Antibody Fv designs against a DUF4440 protein

The target is a DUF4440 domain-containing protein from Burkholderiaceae.

Target sequence: MDENGIRELEGRLQKAMLSSDADALDALLADDLSFVDATGKVWTKTDDLNGHRYGLQRIEQLDVEEQTVRVYEKCAVTVTRVALRGSFGGAPFAGSLRYTRTWCETGGAWRVVAAHCGLVPF

Starting Fv, with VH and VL each numbered sequentially: VH: QVQLVQSGAEVKKPGASVKVSCKGSGYSSDFITIHWVRQAPGQRLEWIGEILVQFGTTKYNQKFKGRVTLTVDISASTAYMELSSLRSEDTAVYYCARQNILMEDYIWGQGTLVTVSS VL: DVVMTQSPLSLPVTPGEPASISCRSSQSLKRSKGFSMLNWYLQKPGQSPQLLIYGGSNRASGVPDRFSGSGSGTDFTLKISRVEAEDVGVYYCMQGLVPPRTFGQGTKVEIK

Modelled complex:
Amino acid sequence: MDENGIRELEGRLQKAMLSSDADALDALLADDLSFVDATGKVWTKTDDLNGHRYGLQRIEQLDVEEQTVRVYEKCAVTVTRVALRGSFGGAPFAGSLRYTRTWCETGGAWRVVAAHCGLVPF
Amino acid sequence: QVQLVQSGAEVKKPGASVKVSCKGSGYSSDFITIHWVRQAPGQRLEWIGEILVQFGTTKYNQKFKGRVTLTVDISASTAYMELSSLRSEDTAVYYCARQNILMEDYIWGQGTLVTVSS
Amino acid sequence: DVVMTQSPLSLPVTPGEPASISCRSSQSLKRSKGFSMLNWYLQKPGQSPQLLIYGGSNRASGVPDRFSGSGSGTDFTLKISRVEAEDVGVYYCMQGLVPPRTFGQGTKVEIK
């Protein structure tokens, strides 16, 4: 897997988030995923899928502003800055976020095993 | 072990309003939806609406549009359903149900009988 | 509104025997692979409803494993592998995909 392959995986994840495509997310997220959101709450894969399934989180616009990719033998780390607009629990939000994601290859498939999202203040 | 305790039975005349309370716990720490459902005598269960506690956002069954208001008092861990312009067909047992959205956990209150008689 | 149709509406059973309840929706309830927005509830005599199955096939916490849900899309089945006396009451399916949430007519399960 090279840098361009990881950028493609990030693009597929972003498309799945935009469309709340729980099947695509299920394929891209590891079963033991830990995702830490901007408030410090830890989400499991099941939590993230249920958030989309029940409409708790809805992303309407996601624009990638910056992205770095570092590739290792069976893992990759991405740092992706995005401009987001959407709603959470029906409450609108908009802002810039920075995601750090760890992708790992197991059984011939690459999945996110860990992620953290933080607010970008500037 | 979460319990939902609803206010007591009410008898109302047509045209009046009723406000049913639903006391629970944990409203400040979790993503909680309170659903309201009624069951008229001999009829199936009917969803009235829901309120997502932390955001105050509501969804209503359009059948009740303009007559139902859902609110919550987070500090008292109490949700309320107010139904106005009551009719005899509104006679039913009214239930609240607490859903922890991420955990797929539903706990129901004991029900509140509202009788509307002319 | 999505119409939910249950059959049978009355189901007399003998303890120890299996029971099966059908629920059909007027449109697909599939949200994702293996997850349909269909719940099963039991309302025992004199009690409020309790959740048995969510997502089409997932057993709620504390529900005995003799209860199982299956089906996808528009056709769903609740099975009780060995009916016990405490299983009597009215069973409801509910869809949660398309507002308003809607319930089936109910199936009354009783000991014959």

All structures and changes in binding described here are computed predictions, not measurements.

1. The predicted consequence of VH M103K, in CDR-H3, is much stronger binding than the starting design's. The methionine has no lasting contact with the target, whereas the lysine forms a salt bridge with D47 on a target helix. A similarly long side chain now ends in a complementary charge, which probably explains the gain. This design becomes the current lead.

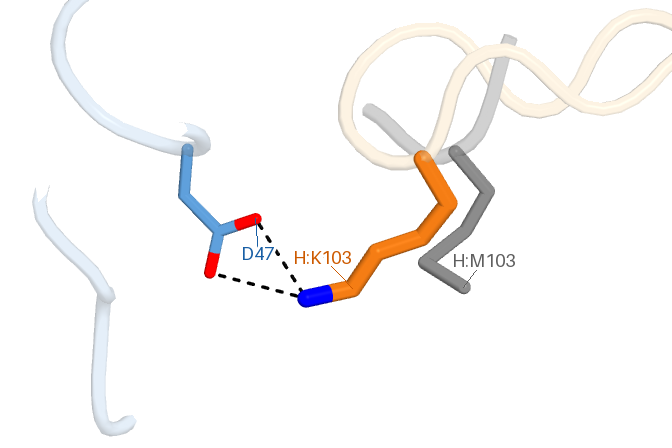
VH M103K and target D47, with the old side chain in gray, the new one in orange and the target residue in blue. In every panel, a dashed line is a polar contact in that particular model; the text goes by what most predictions agree on, which may be fewer bonds.

2. Relative to the current lead, VL S32K in CDR-L1 is predicted to weaken the association greatly. The serine only grazes target A22, D23 and R53. The lysine design cannot be placed reliably on the target, so its contacts are unknown, although repulsion from target R53 is a plausible cause. The edit is dropped.

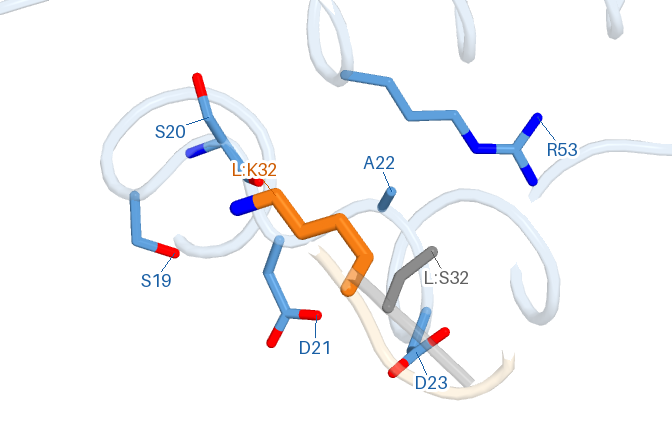
VL S32K laid onto the earlier design's pose, with nearby target residues including A22, D23 and R53.

3. After VH T57I, in CDR-H2, modelled binding is worse than that of the current lead. The threonine hydrogen-bonds to the backbone of target G89 and rests against G90, while isoleucine merely brushes G89. This glycine-rich loop offers mostly backbone, which likely suits a small polar side chain better than a hydrocarbon. Threonine stays.

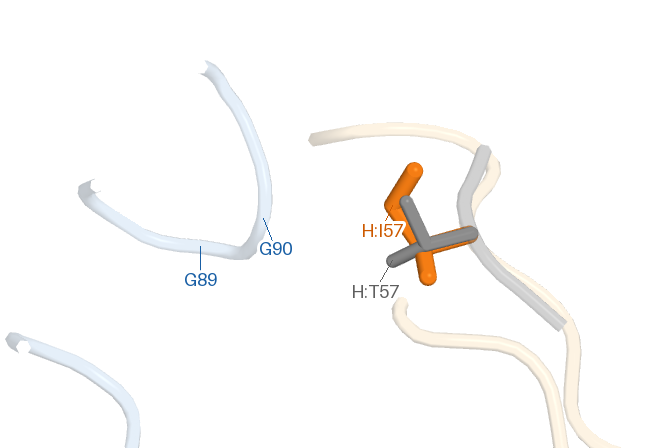
VH T57I beside target G89 and G90.

4. With VH L52F, in CDR-H2, the design is predicted to outperform the current lead. Leucine packs against target G89, and phenylalanine keeps that contact while also reaching target L56. Nearby, VH T57 picks up target A91 and VH F55 loses target G89. The larger ring appears to fill the space between two target loops more fully. The edit joins VH M103K in the current lead.

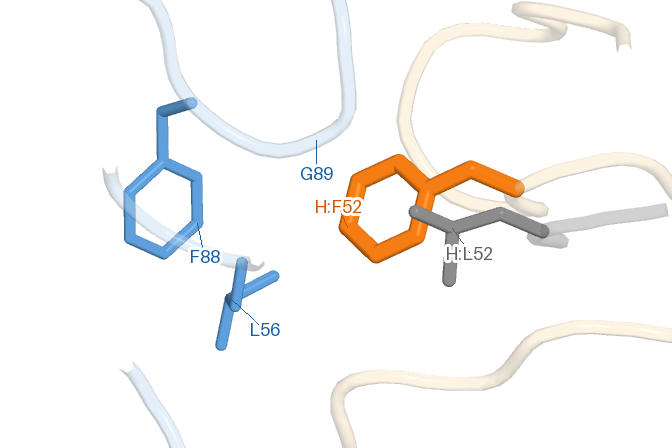
VH L52F with target L56, F88 and G89.

5. The computed outcome of VH F52R is a large loss of binding. Arginine still lies against target G89 and adds hydrogen bonds to the backbone of target Y54 and G55, but gives up the packing with L56. VH F55 regains target G89, and VH T57 loses target A91. The new bonds probably cannot repay the cost of putting a charge in a nonpolar spot. Phenylalanine is retained.

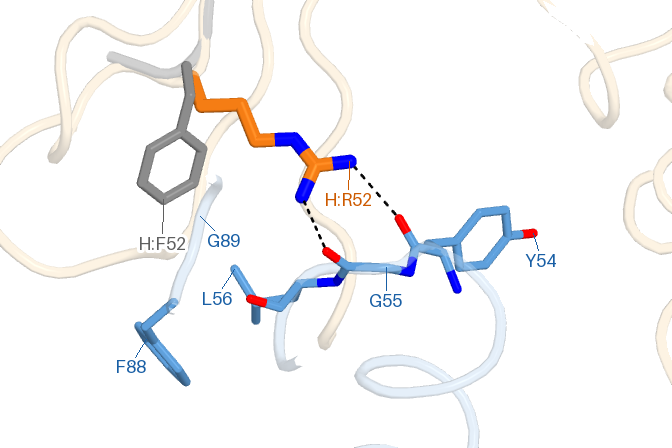
VH F52R with target Y54, G55, L56, F88 and G89.

6. VH E104R, in CDR-H3, is expected to weaken binding sharply. Glutamate hydrogen-bonds to and packs against target N50 and Y54, while arginine keeps only the packing with N50. Its neighbours lose contacts too: VH I101 its packing with target Y54, VH L102 its backbone hydrogen bond to target N50, and VH K103 its salt bridge to target D47. VL S32 gains a hydrogen bond to target R53, but the longer, oppositely charged side chain seems to unsettle much of CDR-H3. The edit is not kept.

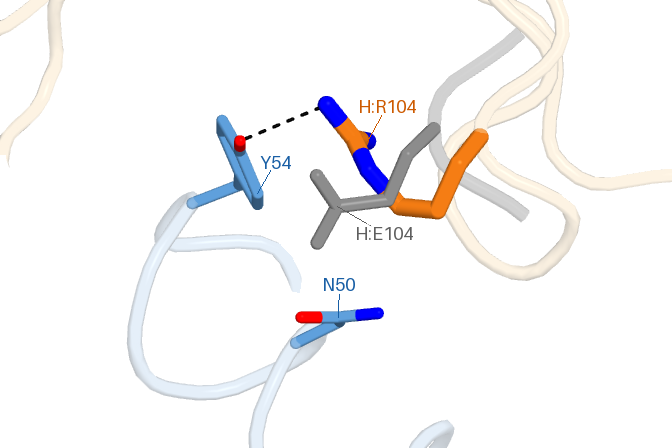
VH E104R beside target N50 and Y54.

7. Compared with the current lead, VL F35Y in CDR-L1 greatly weakens the modelled association. Phenylalanine lies against target R53 and Y54, tyrosine against Y54 alone. VH T57 loses its hold on target G89 and G90, and VH I101 leaves target Y54, though VH F52 gains target F88. The added hydroxyl may fit poorly enough to change how both chains sit. The current lead stands.

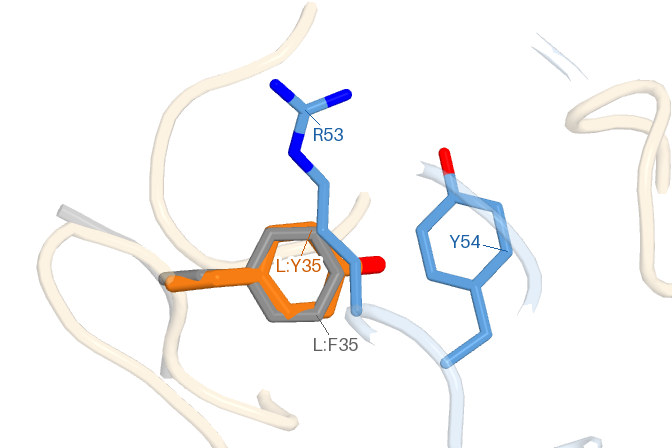
VL F35Y with target R53 and Y54, the old binder laid onto the new pose.

8. Predicted binding after VL R31N, in CDR-L1, is far worse than that of the current lead. Arginine hydrogen-bonds to the backbone of target S20, H52 and R53, and also packs against R53. No dependable pose emerges with asparagine, which is presumably too short to span those backbone groups. Arginine stays.

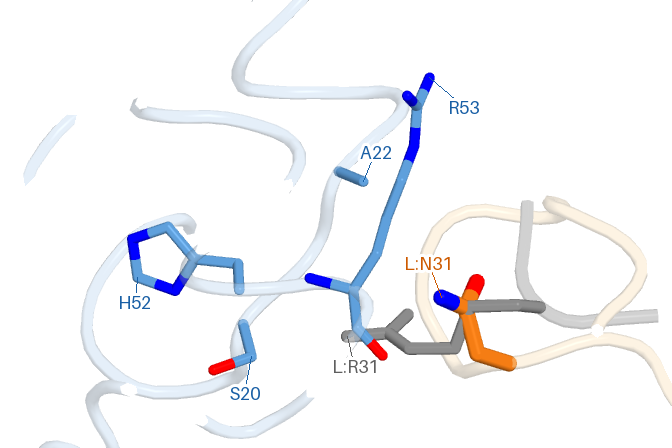
VL R31N laid onto the earlier design's pose, with target S20, A22, H52 and R53.

9. With the framework edit VL Y54H, the design is predicted to fall far short of the current lead. The VL tyrosine makes only glancing contact with the target's own Y54, and histidine forms a hydrogen bond to it. However, VH T57 loses its hydrogen bond to target G89 and its contact with A91, and VH E104 loses its hydrogen bond to target N50. The local gain may come at the expense of the fit of VH. The edit is dropped.

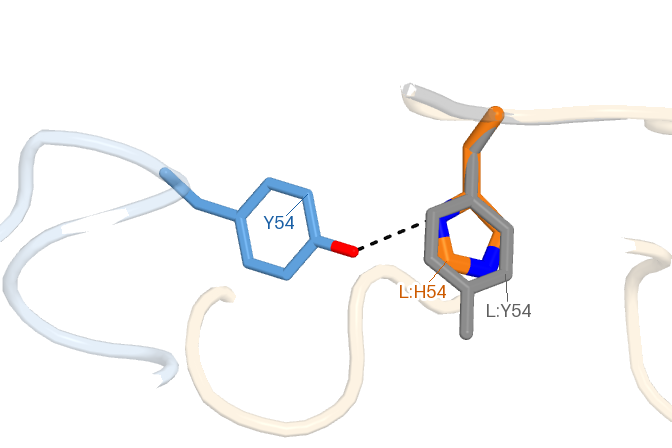
VL Y54H with target Y54, the old binder laid onto the new pose.

10. The computed outcome of VL K33S, in CDR-L1, is no real change in binding. Lysine hydrogen-bonds through its backbone to target D23. Serine instead packs against target S20 and R53 and bonds to the R53 backbone. The pose shifts, bringing VH S29, F52 and K59 into contact with target K41, F88 and G90 respectively, while VH T57 loses target G89 and G90 and VH I101 loses target Y54. Gains and losses seem to cancel, and the current lead keeps its lysine.

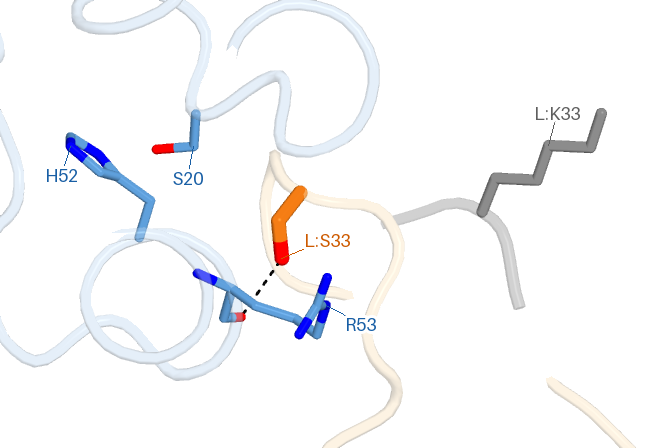
VL K33S with target S20, H52 and R53, the old binder laid onto the new pose.

11. The predicted consequence of VH F52S is much weaker binding. Serine loses the ring's contact with target L56 and scarcely reaches G89, although VH F55 returns to that glycine. Taken with the leucine and arginine designs, this suggests that the position needs both bulk and a nonpolar surface. Phenylalanine remains.

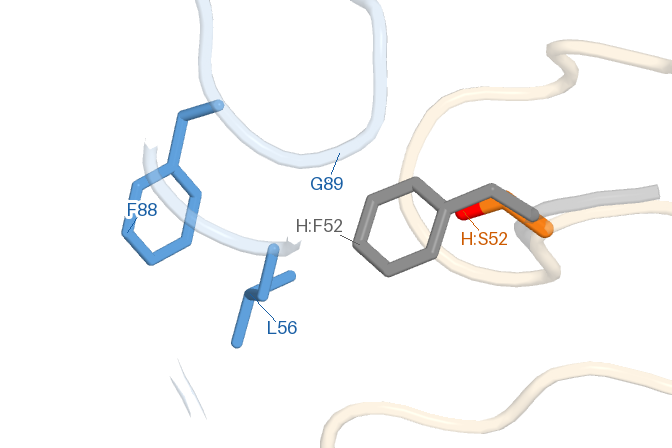
VH F52S with target L56, F88 and G89.

12. Relative to the current lead, VL S32D strengthens the predicted association. Where serine only skims the surface, aspartate packs against target A22 and forms a salt bridge with target R53. It also sits close to the like charge of target D23, but the attraction apparently outweighs that penalty. A preference for negative charge would also fit the result with lysine here. The edit is carried into the current lead.

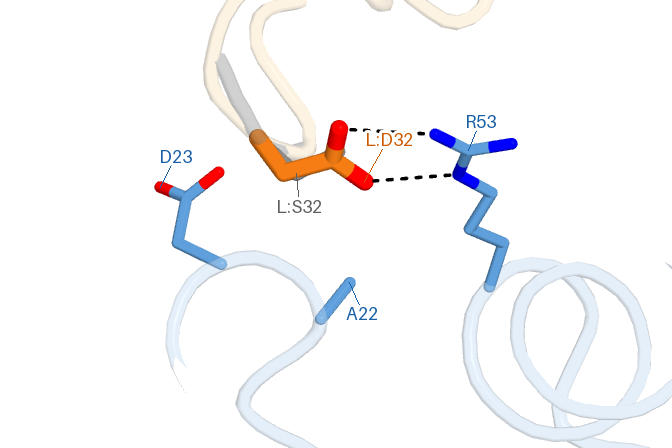
VL S32D with target A22, D23 and R53.

13. After VL R31N, now made alongside VL D32, modelled binding is far worse than that of the current lead. Again the asparagine design has no trustworthy placement. The neighbouring aspartate does not appear to substitute for the arginine's hydrogen bonds to the backbone of target S20, H52 and R53. The edit is set aside.

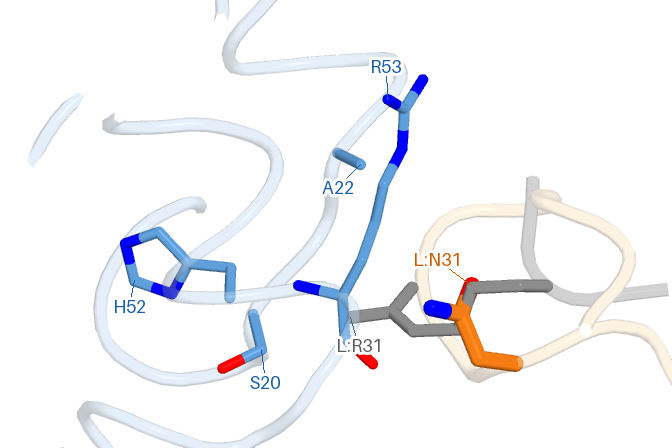
VL R31N overlaid on the earlier design's pose, near target S20, A22, H52 and R53.

14. With VH D30K, in CDR-H1, the design is predicted to underperform the current lead by a wide margin. Aspartate has no persistent target contact, while lysine gains a hydrogen bond to target T39. Elsewhere, VL R31 loses its bond to the backbone of target R53. These contacts do not readily explain so large a drop. Aspartate stays.

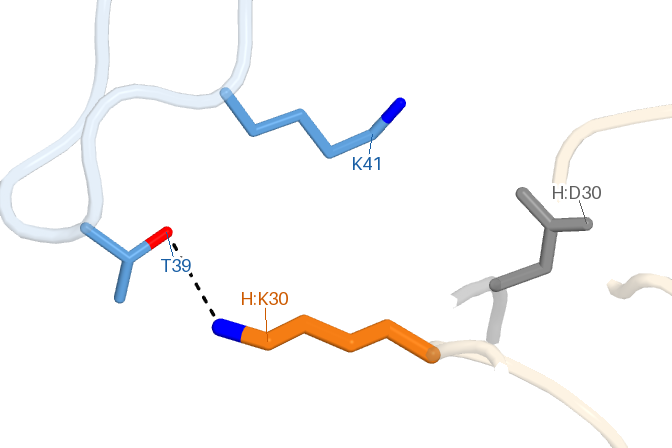
VH D30K beside target T39 and K41.

15. The expected outcome of VH I101W, in CDR-H3, is a loss of binding. Tryptophan keeps the isoleucine's contacts with target Y54 and L56 and adds G55 and G89, but the pose moves. VH F52 gains target F88 and VH K59 bonds to the backbone of target G90. Against that, VH T57 loses target G89 and G90, VH K103 loses its salt bridge, and VL R31 approaches the like charge of target R58. The bulky ring probably displaces more useful contacts than it adds. The edit is not kept.

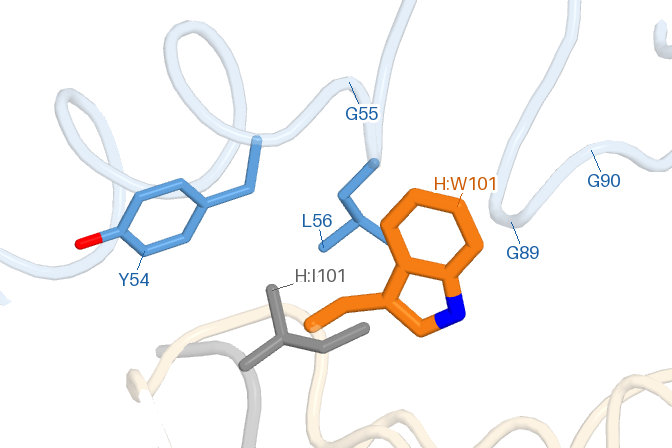
VH I101W with target Y54, G55, L56, G89 and G90.

The best design of the series carries VH L52F, VH M103K and VL S32D. It has a confidently modelled interface and is predicted to bind far better than the starting Fv.

Final sequence: VH: QVQLVQSGAEVKKPGASVKVSCKGSGYSSDFITIHWVRQAPGQRLEWIGEIFVQFGTTKYNQKFKGRVTLTVDISASTAYMELSSLRSEDTAVYYCARQNILKEDYIWGQGTLVTVSS VL: DVVMTQSPLSLPVTPGEPASISCRSSQSLKRDKGFSMLNWYLQKPGQSPQLLIYGGSNRASGVPDRFSGSGSGTDFTLKISRVEAEDVGVYYCMQGLVPPRTFGQGTKVEIK

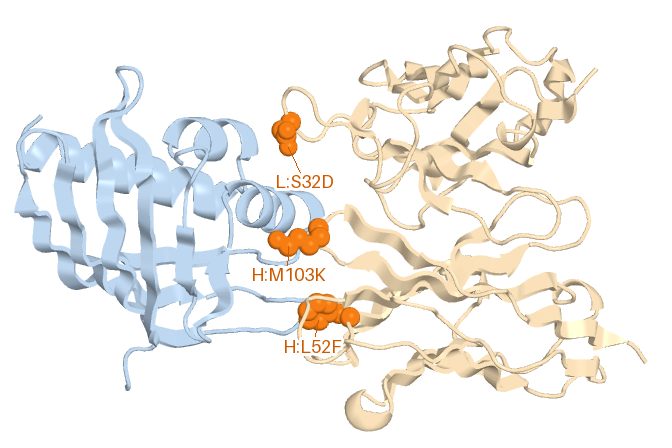
The whole final complex, with the target in pale blue, the binder in pale orange and the side chains that differ from the start as orange spheres.

The predictions favor a nonpolar core around target L56, formed by VH F31, F52, I101 and L102. Phenylalanine is the best of the residues tried at VH 52, and isoleucine is preferred to tryptophan at VH 101. Beside this core, VH F55 covers target F88 and A91, and VL F35 and M37 meet target Y54. The roles of VH F31, F55 and L102 and of VL M37 rest on modelled contacts alone.

Around the core, the predictions favor matched polar groups: lysine at VH 103 for target D47, glutamate at VH 104 for target N50 and Y54, and aspartate at VL 32 for target R53. Exposed target backbone is served by arginine at VL 31 and threonine at VH 57, while VL 33 accepts either lysine or serine.

They disfavor positive charge at VH 30, 52 and 104 and at VL 32, a small residue at VH 52, isoleucine at VH 57, asparagine at VL 31, tyrosine at VL 35 and histidine at VL 54. A new hydrogen bond or extra packing at an edited position does not by itself improve predicted binding, so each edit is best judged across the whole interface.